Target, a FERM domain-containing protein from Euacanthomorphacea: MACFRGNQEEFYGEVLLLDERKITLTDEKGIKKSSKATAILQQVFSHLNMVEVKFFGLRFCDNKQRTHWLDPSKTLSQHRDLIGPPYIFYFGVKFYTEDPLKLKEETRWQFYLQVCQDVRRGRLPCPPHLRPRLFALMLQGEKMFVLFLQTPKKKNEMEEDHRGKKKKRLKKKKEVT

Starting design, a 63-residue minibinder: MSESEFQRLFRQLMRNFRELIREVAEYLKELEKGGGGDSDSEYALNVYRILKILFIFFLDIYF

Here is the predicted structure of the unmutated complex.
Amino acid sequence: MACFRGNQEEFYGEVLLLDERKITLTDEKGIKKSSKATAILQQVFSHLNMVEVKFFGLRFCDNKQRTHWLDPSKTLSQHRDLIGPPYIFYFGVKFYTEDPLKLKEETRWQFYLQVCQDVRRGRLPCPPHLRPRLFALMLQGEKMFVLFLQTPKKKNEMEEDHRGKKKKRLKKKKEVT
Amino acid sequence: MSESEFQRLFRQLMRNFRELIREVAEYLKELEKGGGGDSDSEYALNVYRILKILFIFFLDIYF
């Protein structure tokens, strides 16, 4: 007869993604305090269907609202400043590529989402004299993107690019009256 | 919005991106000549990379 052992607390955490969705982390999914950060990252990359993994990491906030990168070579329990439950992680770009043309489409999309998030939250890692111009450019680009999505053909093509994982060129057409 | 107005705004956006990318590249060159601080060079490089990513993304949307 197997001995029953109850009352062990269940691990609960979340990974906040760059598209404002989240992944839950539970014992049922194989995540515990003894797990390495790489286990969480692998679940994120599987969810996003990504293979270019070296650019990304997970951040967490300590009790003084300072952010830290999770060390992928350590277990969660080895991170002194990590607080929880719930254990909250923020997926993001850790290392920017020098050549974004070489990125696969799904990877480039995550880089774009990261930049949009940083601009909207006022977290621009740039020299102060260039910050207003970068912000103005991002707002101008966001305005153009919103106008682009209001064109039914272009909206469908953008949604297809997201699902298909293929690079897709957008073509403008004049609307017929 | 008309298609011609959309195209004009898009060309202006891409021109503004190219101009800022050029200015950041010039700034990086001046930092190398003057032996600028590592933190200034790191920030400028991050901005340059961000601009290139955005430039390519908007090209992919349009073309």

The site was a largely helical surface of the target. The binder's first helix ran along target Leu137, Gln140, Gly141, Met144 and Phe148, and approached Arg133 and His129 near its far end. The second helix began beside the target's Pro125–Pro127 loop, crossed a hydrophobic patch including Tyr96, Pro100, Phe111, Tyr112 and Val115, and ended near Arg108 and Phe145. Every structure and binding outcome described here came from computation, and none from experiment.

## Variant 1: Y62I

Y62I made the starting design a poorer predicted binder. Binder Tyr62, at the end of the second helix, had made no persistent contact with the target, yet with isoleucine there the complex could not be modelled reliably. The contacts did not explain this result, and the starting design was retained.

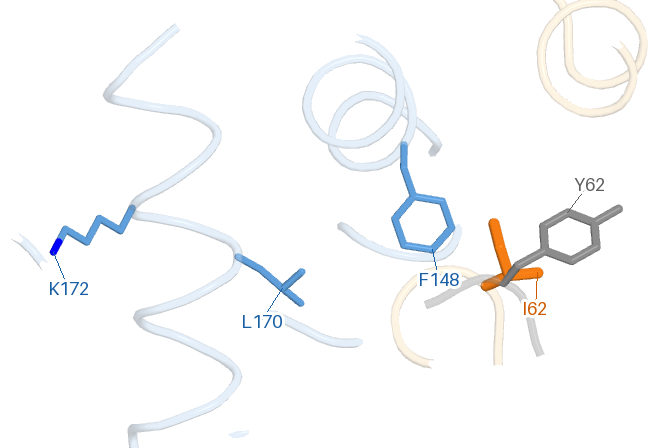
Y62I near target Phe148, Leu170 and Lys172, with the old side chain in gray, the new one in orange and target residues in blue. In every panel, a dashed line is a polar contact in that particular model; the text goes by what most predictions agree on, which may be fewer bonds.

## Variant 2: D60T

With D60T, the design was expected to be a much stronger binder. Binder Asp60, late in the second helix, had formed a salt bridge with target Arg108. Thr60 instead hydrogen-bonded to that arginine and lay against it. Farther along the helix, binder Ile50 gained contact with target Leu134, and Ile53 with Val115.

Charged groups are costly to strip of water, so a small neutral residue may have suited this position better than a carboxylate, even one paired with arginine. This variant became the best design so far.

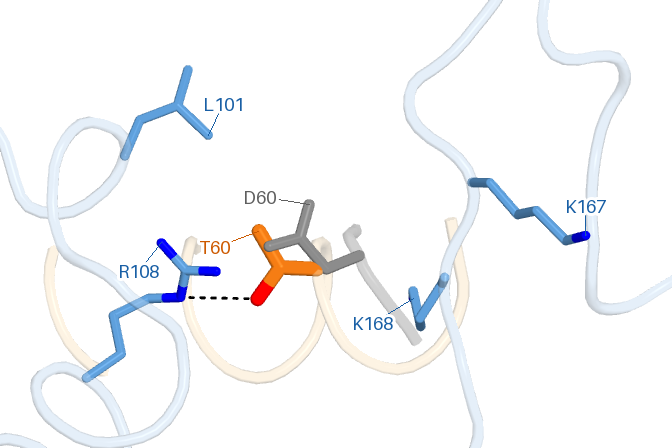
D60T with target Leu101, Arg108, Lys167 and Lys168.

## Variant 3: E3N/E23M

The pair E3N/E23M gave a much poorer predicted binder than the D60T design and was not kept. Near the binder's N terminus, Glu3 had sat close to the like charge of target Glu157, while Glu23 in the first helix had formed a salt bridge with target Arg133. The variant had no dependable modelled placement. Asparagine should relieve the repulsion, whereas methionine cannot pair with arginine's charge, so loss of the salt bridge was the more plausible cause, although the changes were not tested separately.

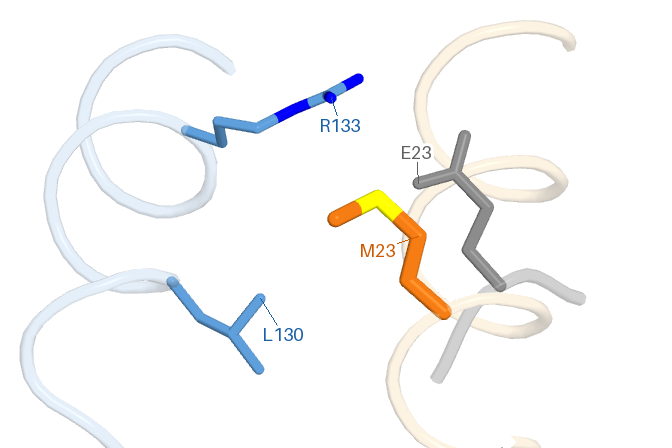
E23M with target Leu130 and Arg133.

## Variant 4: L13I/T60I

L13I/T60I was expected to be a far weaker binder, and the D60T design stood. Binder Leu13, in the first helix, had rested against target Gln140, Gly141 and Met144, and Thr60 had engaged Arg108. No trustworthy complex emerged with the two isoleucines. Branching close to the backbone may have fitted poorly at position 13, and at position 60 a larger, wholly nonpolar side chain may have been a poor neighbour for arginine. Either change could have been responsible.

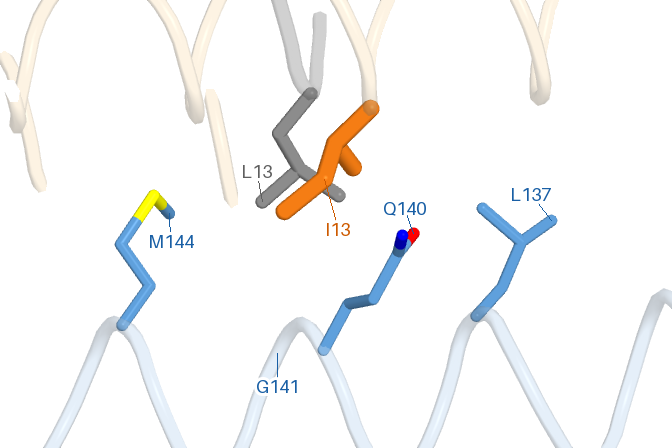
L13I with target Leu137, Gln140, Gly141 and Met144.

## Variant 5: Y43E/T60S

Y43E/T60S was about as good a predicted binder as the best design so far and did not replace it. Glu43, early in the binder's second helix, touched target Pro125, Cys126 and Pro127 just as tyrosine had. Ser60 only grazed target Arg108, without threonine's hydrogen bond. Binder Arg49 gained a salt bridge with target Glu98 and Leu54 reached Met138, while the Ile50 and Ile53 contacts gained with D60T disappeared.

Unless these effects offset one another, the hydrogen bond at position 60 was dispensable. That would fit the idea that D60T helped mainly by removing a charge.

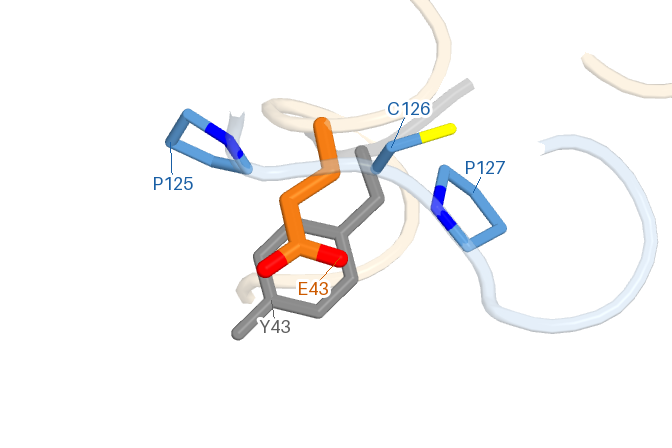
Y43E with target Pro125, Cys126 and Pro127.

## Variant 6: F55Y/I56A

Introducing F55Y/I56A produced a better predicted binder. Neither phenylalanine nor tyrosine at binder position 55 held a lasting contact with the target. Ala56 still met target Pro100 and Leu101, as the larger isoleucine had. Around it, binder Lys52 gained contact with target Pro100, Leu54 with Met138, and Phe57 with Phe145.

Alanine favors helices, and its small size may have let the second helix settle more snugly, but a contribution from Tyr55 could not be excluded. Both changes joined D60T in the best design so far.

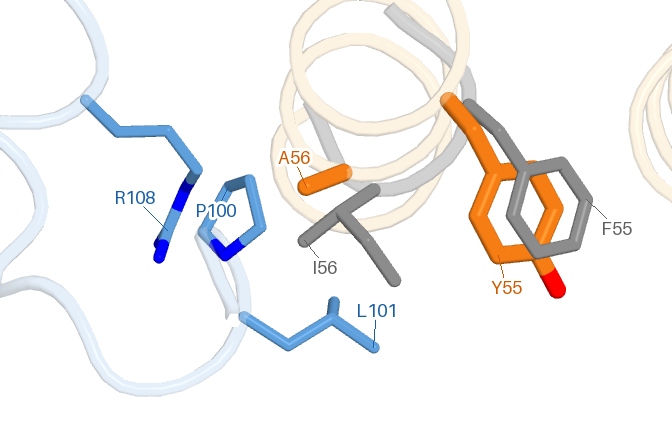
I56A and F55Y with target Pro100, Leu101 and Arg108.

## Variant 7: Y43M

Y43M was expected to be neither a stronger nor a weaker binder, and was not adopted. Binder Met43 covered the same target loop residues as tyrosine, Pro125 through Pro127. At the other end of the helix, binder Tyr62 gained a hydrogen bond to the backbone of target Phe145, without evident benefit. As with glutamate earlier, the loop did not appear to need an aromatic partner.

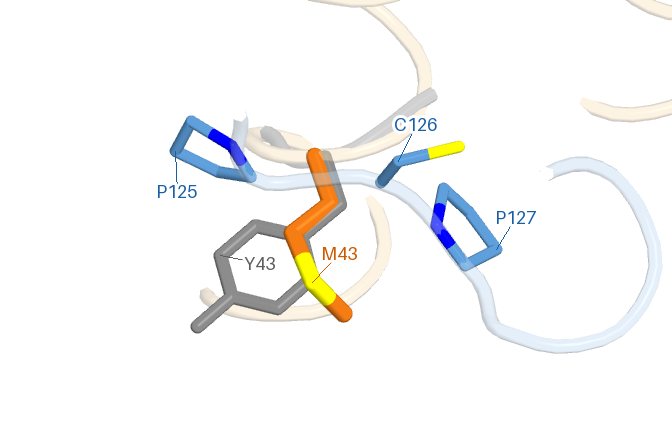
Y43M with target Pro125, Cys126 and Pro127.

## Variant 8: Y43F/K52F

A poorer predicted binder resulted from Y43F/K52F, so neither change was kept. Binder Phe43 retained target Pro125 and Pro127 but lost Cys126. Binder Lys52 had hydrogen-bonded to the backbone of target Glu98 and touched Pro100; Phe52 touched Pro100 and Leu101, but its ring could not supply that bond. Binder Asn46 also lost its hydrogen bond to the backbone of target Pro125.

Because position 43 had accepted quite different residues, K52F was the likelier cause. Added nonpolar contact apparently did not make up for the lost polar ones.

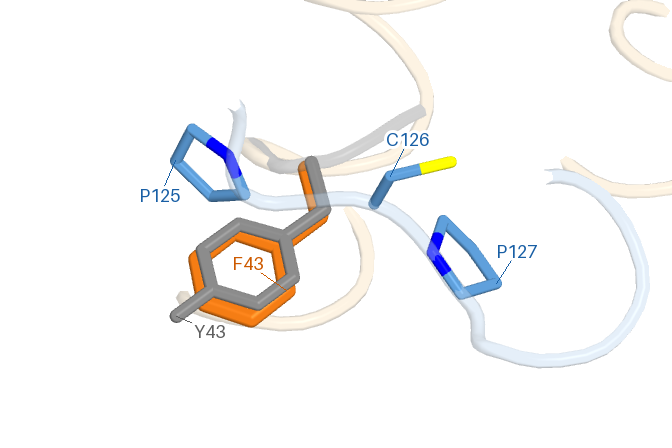
Y43F with target Pro125, Cys126 and Pro127.

## Variant 9: L13E

L13E was expected to be a weaker binder than the best design so far and was set aside. Binder Glu13 kept leucine's contacts with target Gln140 and Met144 and added a hydrogen bond to the backbone of Gly141. However, binder Leu9 lost contact with target Met144, and Tyr62 with Phe148. The new bond probably could not repay the cost of partly burying a charge. Together with variant 4, this suggested a position that preferred both the shape and the nonpolar character of leucine.

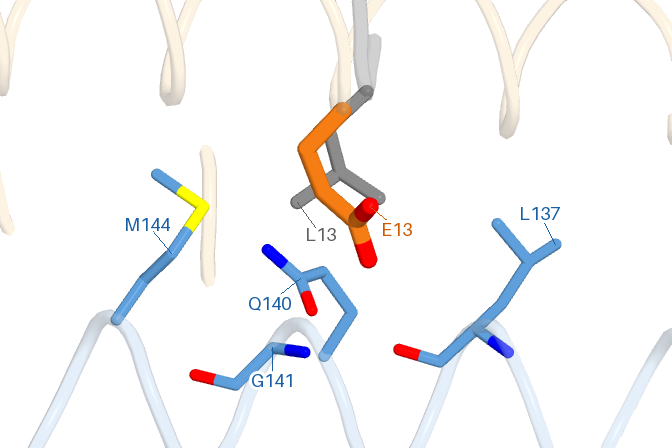
L13E with target Leu137, Gln140, Gly141 and Met144.

## Variant 10: V47W/F58K

V47W/F58K turned the design into a far poorer predicted binder and was discarded. In the binder's second helix, Val47 had sat against target Cys126, and Phe58 against Tyr112 and Gly141. After the changes, the binder's position on the target was too uncertain to assign contacts. Tryptophan may have been too bulky for the space beside Cys126, and lysine may have brought a charge into a nonpolar region. Their separate effects were unresolved.

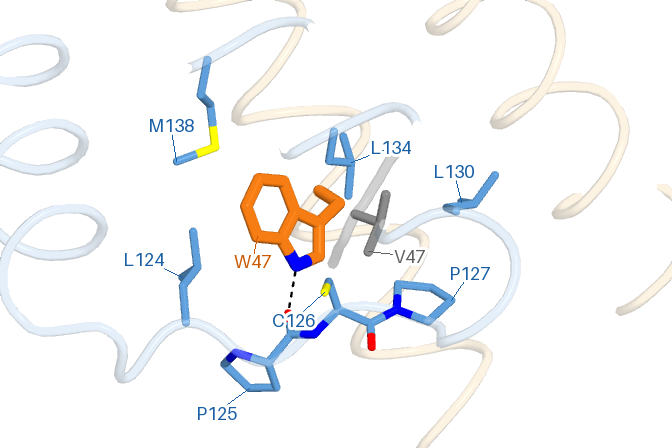
V47W with target Leu124, Pro125, Cys126, Pro127, Leu130, Leu134 and Met138.

## Variant 11: L9Q/A44K

The L9Q/A44K design was expected to be a weaker binder and was not carried forward. Binder Gln9 still touched target Met144, and Lys44 lay against target Pro127, which alanine had scarcely reached. Elsewhere, binder Val24 lost contact with target Leu130, and Asn46 lost its hydrogen bond to the Pro125 backbone. A polar amide may have been a worse partner than leucine for methionine, or the longer lysine may have nudged the helices away from the target loop.

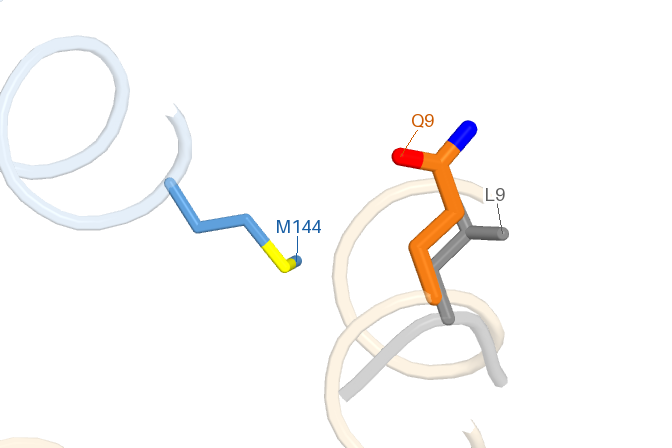
L9Q with target Met144.

## Variant 12: I53F/A56G

I53F/A56G yielded a much poorer predicted binder, leaving the best design so far unchanged. Binder Ile53 had fitted among target Tyr96, Pro100, Phe111 and Val115, whereas Phe53 reached only Pro100 and Phe111. Gly56 hardly met target Pro100 and Leu101. Binder Lys52 lost both target partners, and Asn46 its bond to the Pro125 backbone. New contacts from the first helix, including a hydrogen bond between binder Asn16 and target Gln140, did not compensate.

The rigid ring may have fitted the pocket badly, while glycine removed the last side-chain carbon at position 56 and could have destabilized the helix.

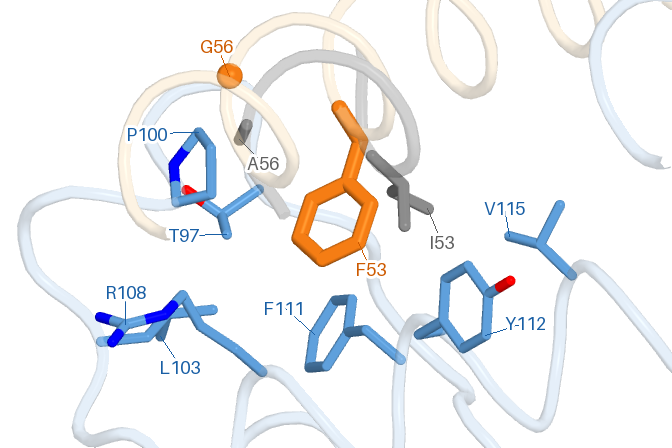
I53F and A56G with target Pro100, Arg108, Phe111, Tyr112 and Val115.

## Variant 13: F6S/F57I

With F6S/F57I, a much weaker binder was expected, and both changes were dropped. Binder Phe6 had spanned target Met144, Leu147 and Phe148, but Ser6 merely brushed Met144. Binder Phe57 had nestled among target Trp109, Tyr112 and Phe145; Ile57 kept the first two and touched Arg108, but lost Phe145. Each helix thus gave up a ring that had faced aromatic target residues, which probably explained the decline, though the share of each was unknown.

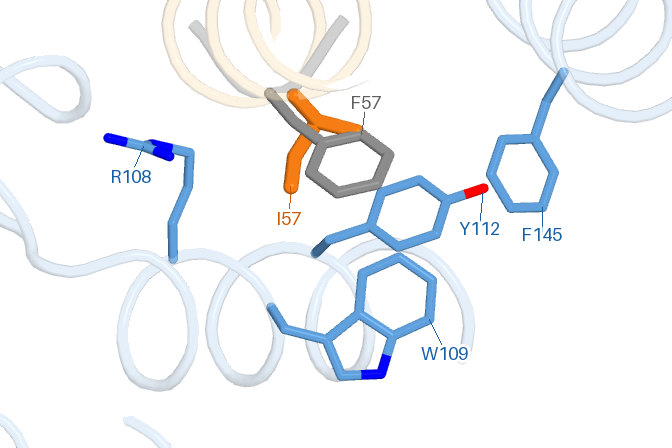
F57I with target Arg108, Trp109, Tyr112 and Phe145.

## Variant 14: Y27E/F58L

Y27E/F58L was expected to be a stronger binder than the best design so far. Late in the binder's first helix, Tyr27 had leaned on target His129, and Glu27 hydrogen-bonded to it instead. Binder Leu58 kept contact with target Gly141 but gave up Tyr112. Binder Val47 gained target Leu130, Tyr55 gained Leu101, and the backbone of Ala56 formed a hydrogen bond with Arg108. Meanwhile, binder Leu54 lost target Val115, Tyr62 lost Phe148, and Thr60 lost its hydrogen bond to Arg108.

Glutamate is a natural partner for histidine. Leucine, unlike the lysine tried earlier, kept position 58 nonpolar and may have eased the fit. Neither could be credited alone, and both were carried forward.

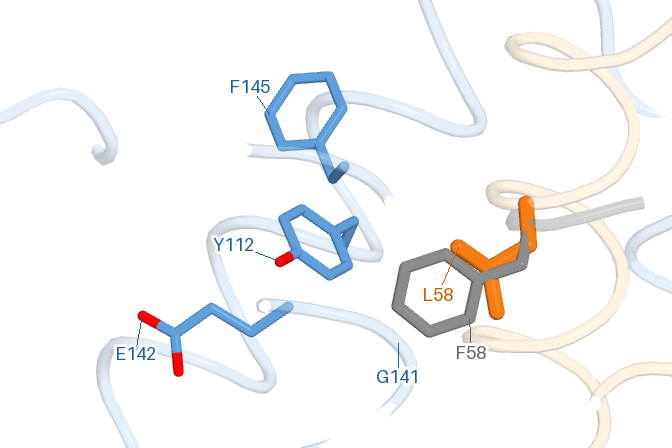
F58L with target Tyr112, Gly141, Glu142 and Phe145.

## Variant 15: E3P/F10L

E3P/F10L left the design a comparable predicted binder and was not adopted. Binder position 3 had no regular target contact with either residue, and Leu10 touched target Met144 as phenylalanine had. Binder Thr60 regained its hydrogen bond to target Arg108 but no longer lay against it, while Tyr55 lost Leu101 and Leu58 lost Gly141. Proline is often tolerated in a helix's first turn, and leucine seemed an adequate nonpolar partner for Met144.

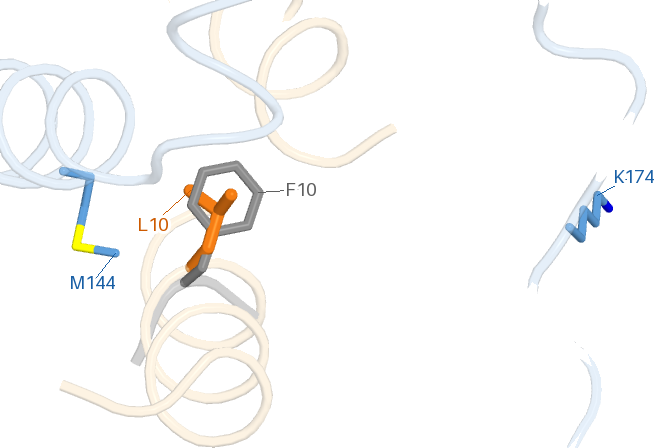
F10L with target Met144 and Lys174.

## Variant 16: Y43A/I53V

Y43A/I53V was expected to be a binder of similar strength, so the Y27E/F58L design remained in place. Even alanine at binder position 43 touched target Pro125, Cys126 and Pro127. Binder Val53 retained target Tyr96 and Phe111 but lost Pro100 and Val115. Set beside variant 12, this hinted that the pocket accepted a slightly smaller aliphatic residue more readily than a ring, although both variants carried a second change.

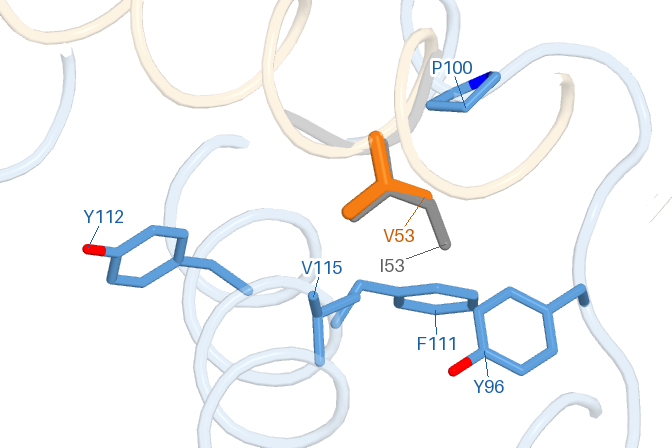
I53V with target Tyr96, Pro100, Phe111, Tyr112 and Val115.

## Final design and target preferences

The best design overall was variant 14, carrying Y27E/F55Y/I56A/F58L/D60T. It was a far better predicted binder than the starting design, and its interface was modelled with confidence.

Final sequence: MSESEFQRLFRQLMRNFRELIREVAEELKELEKGGGGDSDSEYALNVYRILKILYAFLLTIYF

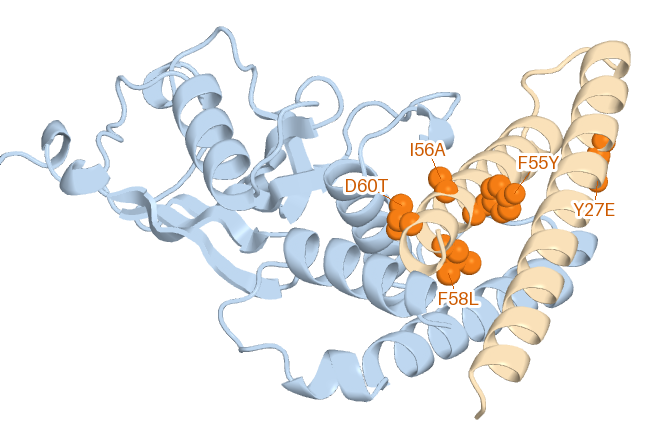
The final complex, with the target in pale blue, the binder in pale orange and side chains that differ from the start as orange spheres.

The predictions favored a nonpolar core across both binder helices. On the first, Phe6, Leu9 and Leu13 covered the surface around target Met144, and Phe17 and Leu20 met Leu137. On the second, they favored compact Val47 beside target Cys126, isoleucine or valine at position 53 against Tyr96 and Phe111, aromatic Phe57 among Trp109, Tyr112 and Phe145, and nonpolar Leu58 over Gly141. Alanine suited position 56, and a small neutral residue, threonine or perhaps serine, suited position 60 beside target Arg108.

Around this core, the favored design paired binder Glu23 with target Arg133, Glu27 with His129, and Asn46 and Lys52 with the backbones of Pro125 and Glu98. Position 43 was permissive.

Single changes argued against glutamate at binder position 13, aspartate at 60 and isoleucine at 62. Paired changes, less decisively, argued against large rings at 47, 52 or 53, isoleucine at 13 or 60, glycine at 56, lysine at 58, and giving up Phe6, Phe57 or the Glu23 salt bridge.